Tuning a minibinder against a SWIM zinc finger protein

The starting design is a helical minibinder of 68 residues. It lays its first and fourth helices across strands and neighbouring loops of its target, a SWIM zinc finger family protein from Chloroflexota.

Target sequence: MKPKNIKDQQGRARHLKAYILNRNMIVVESTTTPTANHVVTVEYDSEGTIHTRCTCPWAMNGGIACAHTLAALEALAAKRGRALSFWESRDEARRQKHRTFFLAGRRSDEGLWITSRRGLLASG

Starting binder sequence: STEENFRILKRIFLRMAGELSPETREEFIKELEGVRNMKEFVEVLSKFAPDFPEEMRELYRFALRQVQ

A model of the two together, with the target as the first chain:
């Protein structure tokens, strides 16, 4: 179950504050409830495919790529000097001519494509 | 590092205290005021853990691993 509009989710993610505890666990603040924080877990499989989990209601009901997940991934990338973009189509992602990763859903045929490029100091 | 994570988690838990009942929240915040390190932090968290919602409980388990 993917977001209806990945561009909207990318936009929302840029307004979220993320705290990296380690490379596999990130806390992301909720914008709707000041005291709420969501935990994002990130794992990589042997193929380099990214698997995530978030404690937010959308993700707990089988959703992938909630804004919290995107914010967590962007924070991890930024720590390595990288900037991310998210795509529904592999072809569109490959057209960007950057490193490309797959973000898996609960089913093997669900997911999103991620491109990673060198982040500019101004990308923050 | 465990020291950096202590500072992050203490800040997060003070903010998330608002998810607890008012009386639990007040007691929790009060006990956290004197905490100086991860070990003391985990000791306080263990007292209040039965009242934690899932997000707080998951972070508590992470903190536990940091002191072992």
């Amino acid at each position: 179950m993917k977001p209806k509009n990945i561009k909207d989710q990318q936009g929302r993610a840029r307004h979220l504050k993320a705290y990296i505890l380690n490379r596999n666990m990130i806390v992301v603040e909720s914008t709707t409830t000041p005291t709420a924080n969501h935990v994002v877990t990130v794992e990589y499989d042997s193929e380099g495919t990214i698997h995530t989990r978030c404690t937010c209601p959308w993700a707990m009901n089988g959703g992938i790529a909630c804004a919290h997940t995107l914010a967590a991934l962007e924070a991890l990338a930024a720590k390595r000097g990288r900037a991310l973009s998210f795509w529904e189509s592999r072809d569109e992602a490959r057209r960007q001519k950057h490193r490309t990763f797959f973000l898996a859903g609960r089913r093997s045929d669900e997911g999103l494509w991620i491109t990673s490029r060198r982040g500019l100091l101004a990308s923050g | 590092s465990t020291e950096e994570n202590f500072r992050i988690l203490k800040r997060i838990f003070l903010r998330m205290a608002g998810e607890l009942s008012p009386e639990t929240r007040e007691e929790f915040i009060k006990e956290l005021e004197g905490v100086r390190n991860m070990k003391e932090f985990v000791e306080v968290l263990s007292k209040f853990a039965p009242d934690f919602p899932e997000e707080m409980r998951e972070l508590y388990r992470f903190a536990l691993r940091q002191v072992q």

On binder helix 1, I8, L9 and I12 cover a patch formed by target Y19, L21 and V27, while binder R15 makes a salt bridge with target E29. On helix 4, L59 and F62 rest against target L21, M25, V27 and V39, and binder E55 and E58 add polar contacts. All structures and binding outcomes here come from prediction rather than experiment. Each mutant is compared with the parent sequence, the best design up to that point.

1. What happens when E55->M replaces an acid on helix 4 with a nonpolar side chain? Result: The mutation is predicted to impair binding and is dropped. Binder E55 hydrogen-bonds to target H38 and leans on target T55, whereas the mutant cannot be placed reliably. Methionine is a poor hydrogen-bond partner, which may be the reason.

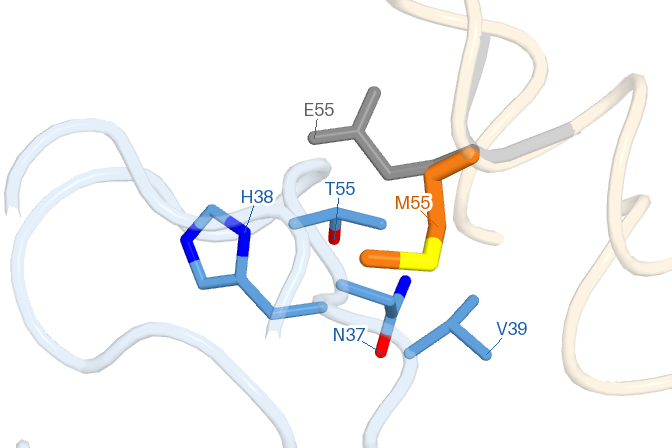
E55->M is overlaid on the parent's pose, with the old side chain gray, the new one orange, and target N37, H38, V39 and T55 blue. The close-ups each come from a single predicted structure, whose polar contacts are dashed; the text counts only contacts that most of the models share.

2. How does R15->A/F62->Y, which alters both contacting helices, fare? Result: This mutant is predicted to bind much more weakly, so the parent sequence stays. Alanine cannot reproduce binder R15's salt bridge to target E29 or its hydrogen bond to target N37. Tyrosine adds a hydroxyl to the ring that lies against target L21 and M25. No dependable pose emerges, and either mutation could be responsible.

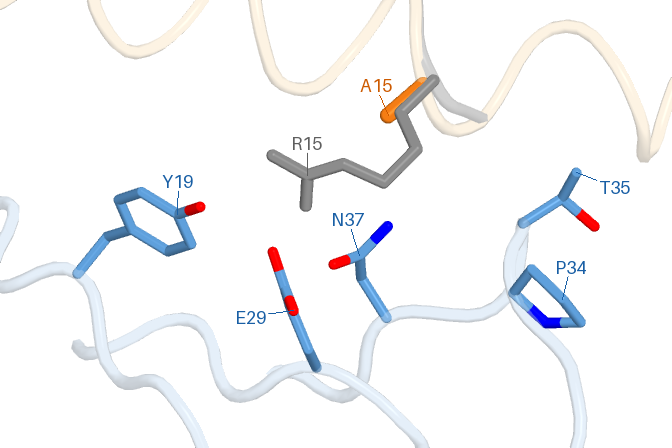
R15->A is overlaid on the parent's pose beside target Y19, E29, P34, T35 and N37.

3. What about E4->R/R57->Q, on helices 1 and 4? Result: The pair is predicted to improve binding and enters the parent sequence. Binder E4 has no lasting target contact, but the longer R4 donates a hydrogen bond to the backbone of target I20. Position 57 has no consistent partner before or after. The new bond is the likelier cause, although neither mutation is tested alone.

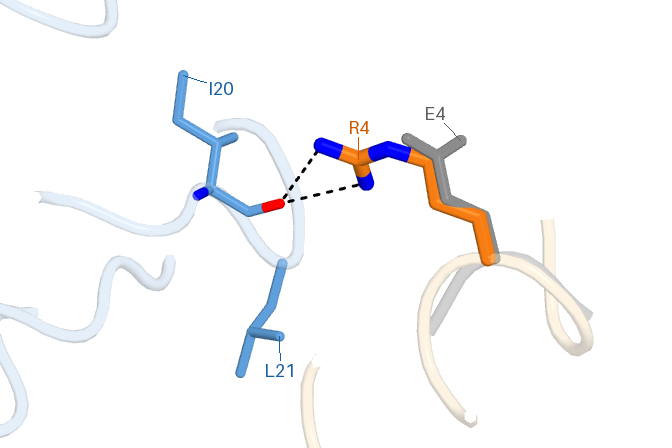
E4->R is shown with target I20 and L21.

4. Does E33->R/F41->M, on helices 2 and 3, make a difference? Result: Weaker binding is predicted, and the mutant is set aside. Neither position engages the target steadily in either form, yet binder I8 loses its contact with target L21. An indirect shift in the helical bundle is possible, but the contacts do not establish a cause.

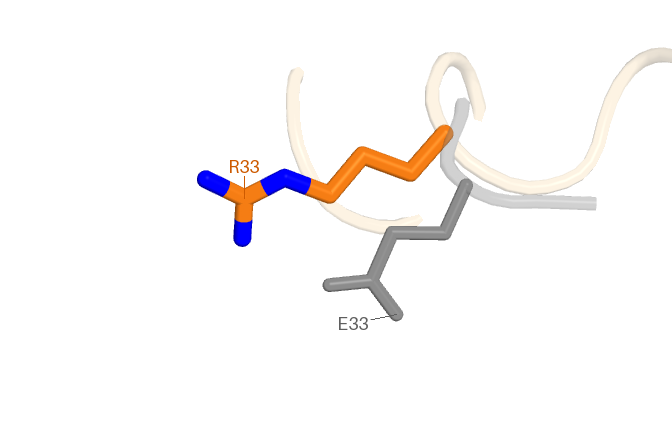
E33->R is shown with no target residue near enough to draw.

5. What does G18->P do on helix 1? Result: Predicted binding is essentially unchanged, and glycine stays. Binder G18 only grazes target T35, while proline rests against it. Proline often strains a helix, so a cost there might offset the added contact.

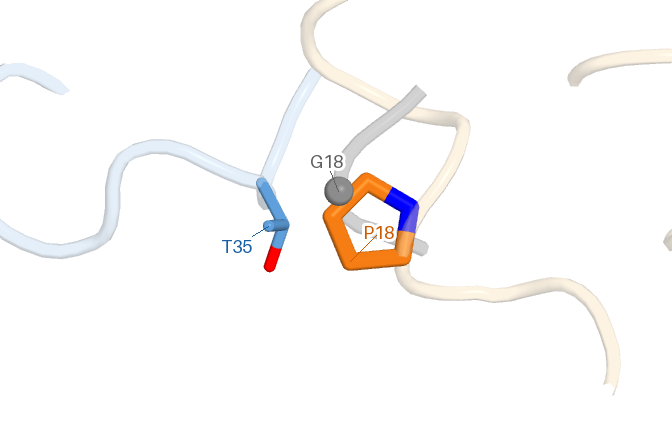
G18->P is shown beside target T35.

6. And what of G18->T at the same position? Result: Threonine is predicted to impair binding and is not kept. It finds no stable partner, binder M16 loses contact with target N37, and binder E19 loses its hydrogen bond to target T35. Since proline is tolerated, size alone seems an unlikely cause; threonine's branched shape may unsettle its neighbours.

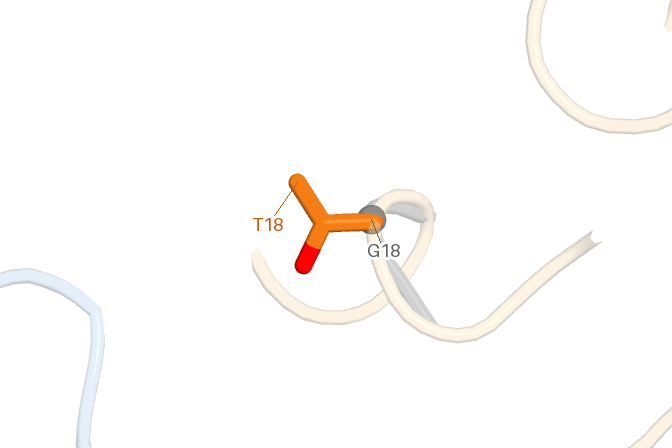
G18->T is shown with the old binder laid onto the new pose and no target residue within drawing range.

7. What follows from R4->E/F62->M, which restores an acid and replaces a ring? Result: The mutant is predicted to bind far more weakly and is discarded. The reversal removes the arginine that bonds to target I20, methionine replaces the flat ring against target L21 and M25, and the pose becomes uncertain. The starting design docks with E4, which casts suspicion on the change at binder position 62 without isolating it.

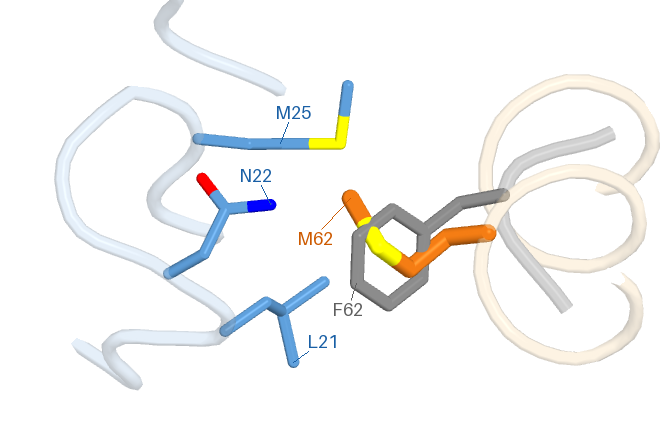
F62->M is shown with target L21, N22 and M25.

8. How does helix 1 respond to I8->R? Result: This mutation is predicted to impair binding severely, so isoleucine remains. Binder I8 nestles against target Y19 and L21, and with arginine there is no trustworthy placement. The likely problem is a long, charged side chain on a patch that suits a compact hydrophobic one.

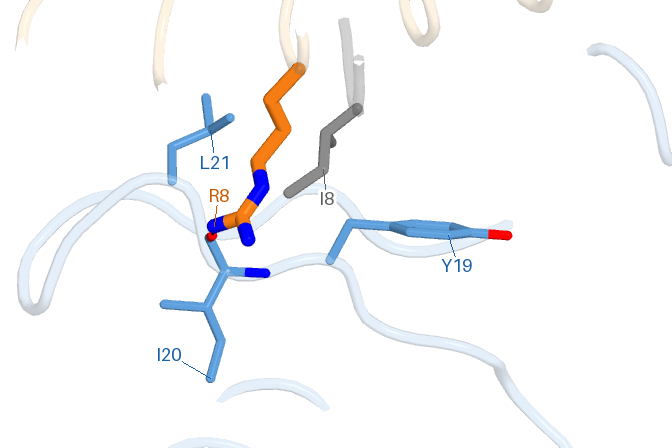
I8->R is shown with target Y19, I20 and L21.

9. What if E19->Q/E54->L removes an acid from each contacting helix? Result: The mutant is predicted to bind more tightly and becomes the parent sequence. Binder E19 hydrogen-bonds to target T35, and Q19 bonds to that residue's backbone. Binder E54 has no regular partner, whereas L54 settles against target T55, whose methyl group offers nonpolar surface. Either change, or both, may supply the gain.

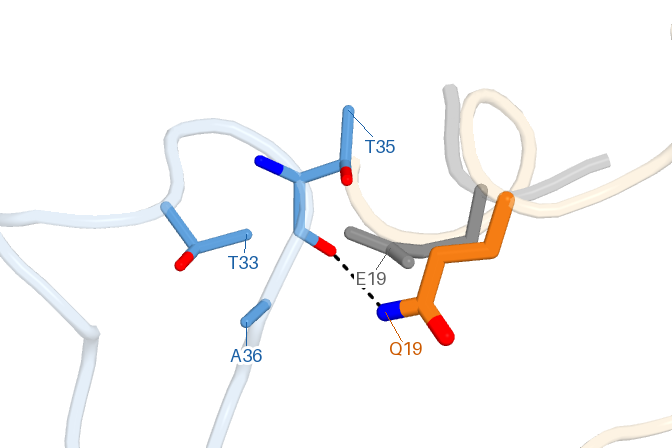
E19->Q is shown with target T33, T35 and A36.

10. What comes of shortening two helix 4 side chains with E55->N/E58->D? Result: Much weaker binding is predicted, and neither mutation is retained. Binder E55 hydrogen-bonds to target H38 and T55; N55 still touches target T55 but bonds to the backbone of target N37 instead. Binder D58 preserves E58's salt bridge to target R53. On helix 1, N5 lets go of target L21 and I12 of target N37, suggesting that the shorter side chains shift the whole binder.

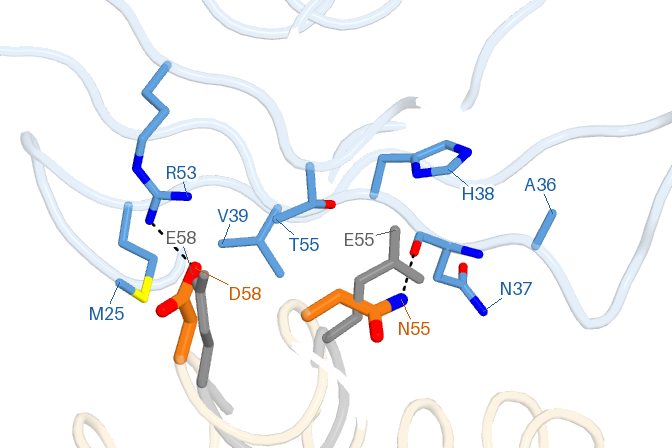
E55->N/E58->D is shown among target residues including N37, H38, V39, R53 and T55.

11. Where does G18->Y/F62->V lead, adding a ring on helix 1 and removing one on helix 4? Result: The pair is predicted to impair binding greatly, and the parent sequence stands. Tyrosine brings bulk where glycine just brushes target T35, while valine may be too short to span target L21 and M25 as phenylalanine does. The mutant has no reliable pose, and the two effects cannot be separated.

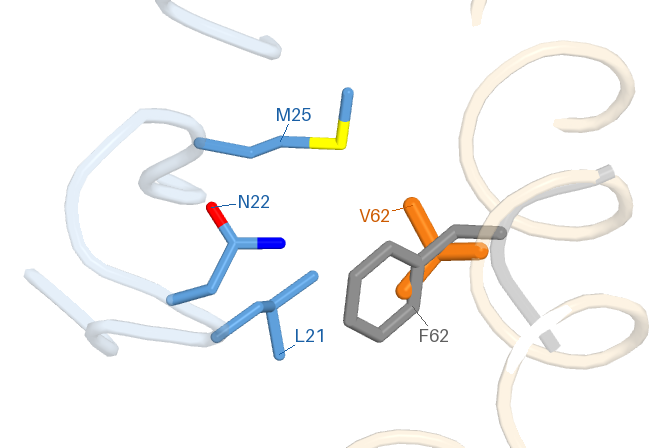
F62->V is shown with target L21, N22 and M25.

12. How does E55->Y/F62->L, both on helix 4, compare? Result: It is predicted to bind far more weakly and is rejected. The glutamate that bonds to target H38 and T55 is gone, as is the ring against target L21 and M25, and no convincing complex forms. Replacing binder E55 alone is already unfavourable in mutant 1, so leucine cannot be singled out.

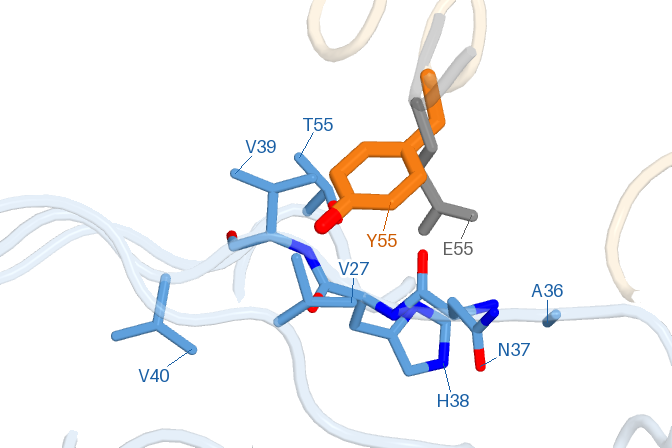
E55->Y is overlaid on the parent's pose near target residues including N37, H38, V39 and T55.

13. What is the effect of N5->Y/Q19->R, near opposite ends of helix 1? Result: These mutations are predicted to impair binding sharply and are left behind. Like N5, binder Y5 touches target L21 and bonds to its backbone. Binder R19 lies against target T35 and A36 but lacks Q19's hydrogen bond. Binder R4 gains a bond to the backbone of target L21, yet nears the like charge of target K79. Binder I8, I12 and R15 lose packing against target Y19, N37 and E29 respectively, so the larger residues may displace the helix.

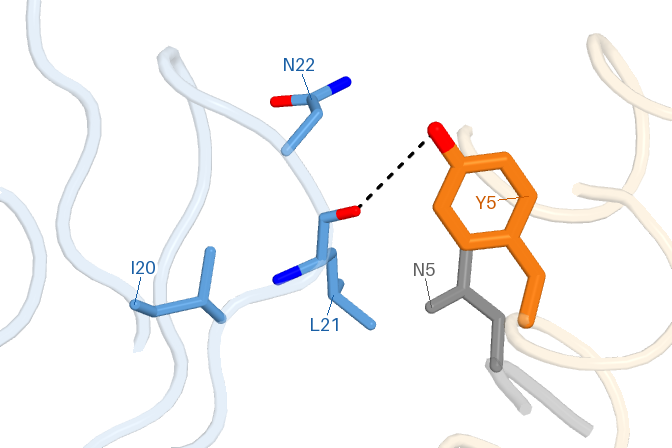
N5->Y is shown with target I20, L21 and N22.

14. What does P22->E on helix 2 change? Result: The mutant is predicted to bind about as tightly as the parent sequence, which is retained. Neither proline nor glutamate makes a persistent target contact, consistent with a position outside the interface.

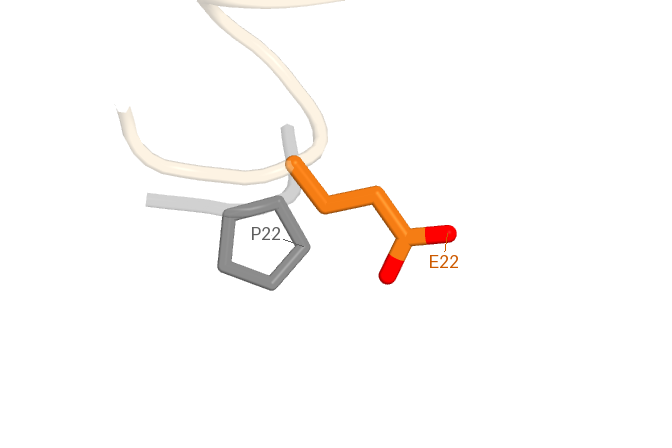
P22->E is shown with no target residue close enough to include.

15. What happens when R4->W/R15->N replaces two arginines on helix 1? Result: Predicted binding is far weaker, so both arginines stay. In the parent sequence, R4 bonds to the backbone of target I20, while R15 pairs with target E29 and bonds to the backbone of target P34. The mutant's placement is unresolved. Losing arginine's reach and charge is a plausible cause, though each position's share is unknown.

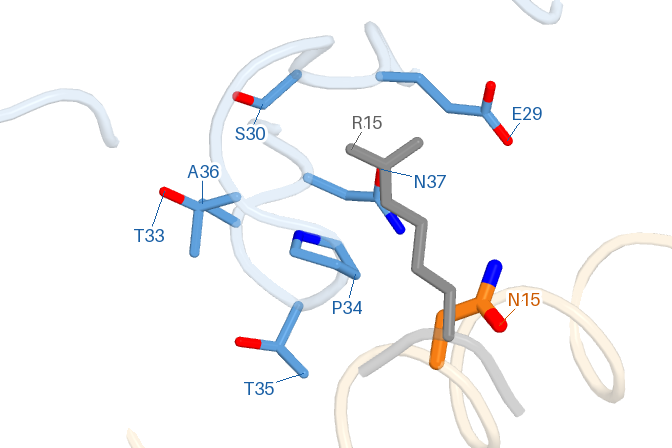
R15->N is shown with target residues including E29, S30, P34 and N37.

16. How does helix 4 take E58->M? Result: The mutation is predicted to improve binding and is carried forward. Binder E58's salt bridge to target R53 gives way to methionine packing against target V39 and T55, while binder E55 stops packing against target H38 but keeps its hydrogen bond. Covering this nonpolar surface appears to be worth more than the charge pair.

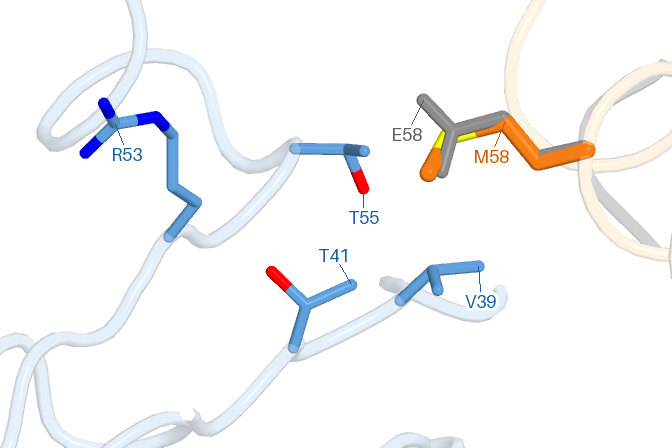
E58->M is shown with target V39, T41, R53 and T55.

The best design overall carries E4->R/E19->Q/E54->L/R57->Q/E58->M. It is predicted to bind far more tightly than the starting design, and its interface is modelled with confidence.

Final binder sequence: STERNFRILKRIFLRMAGQLSPETREEFIKELEGVRNMKEFVEVLSKFAPDFPLEMQMLYRFALRQVQ

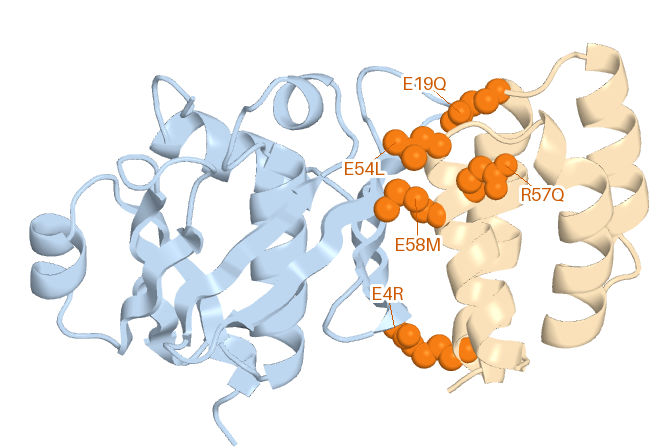
The whole final complex is shown with the target pale blue, the binder pale orange, and side chains that differ from the start as orange spheres.

So what does this target want from a binder? The predictions favour a hydrophobic centre, with binder I8, L9 and I12 over target Y19, L21 and V27, and binder L54, M58 and L59 over target V27, V39 and T55. They also favour keeping binder F62 against target L21 and M25, although it is only ever replaced alongside another mutation.

Around that centre, they favour polar side chains that reach their partners: binder R4, N5 and Q19 to the target backbone, binder R15 to target E29, and binder E55 to target H38 and T55. Methionine suits binder position 58 but not 55, so each acid needs judging by its own surroundings. The predictions argue against arginine at binder position 8, threonine at 18, shortening 55 and 58 together, enlarging 5 and 19 together, and assuming that mutations away from the interface are harmless.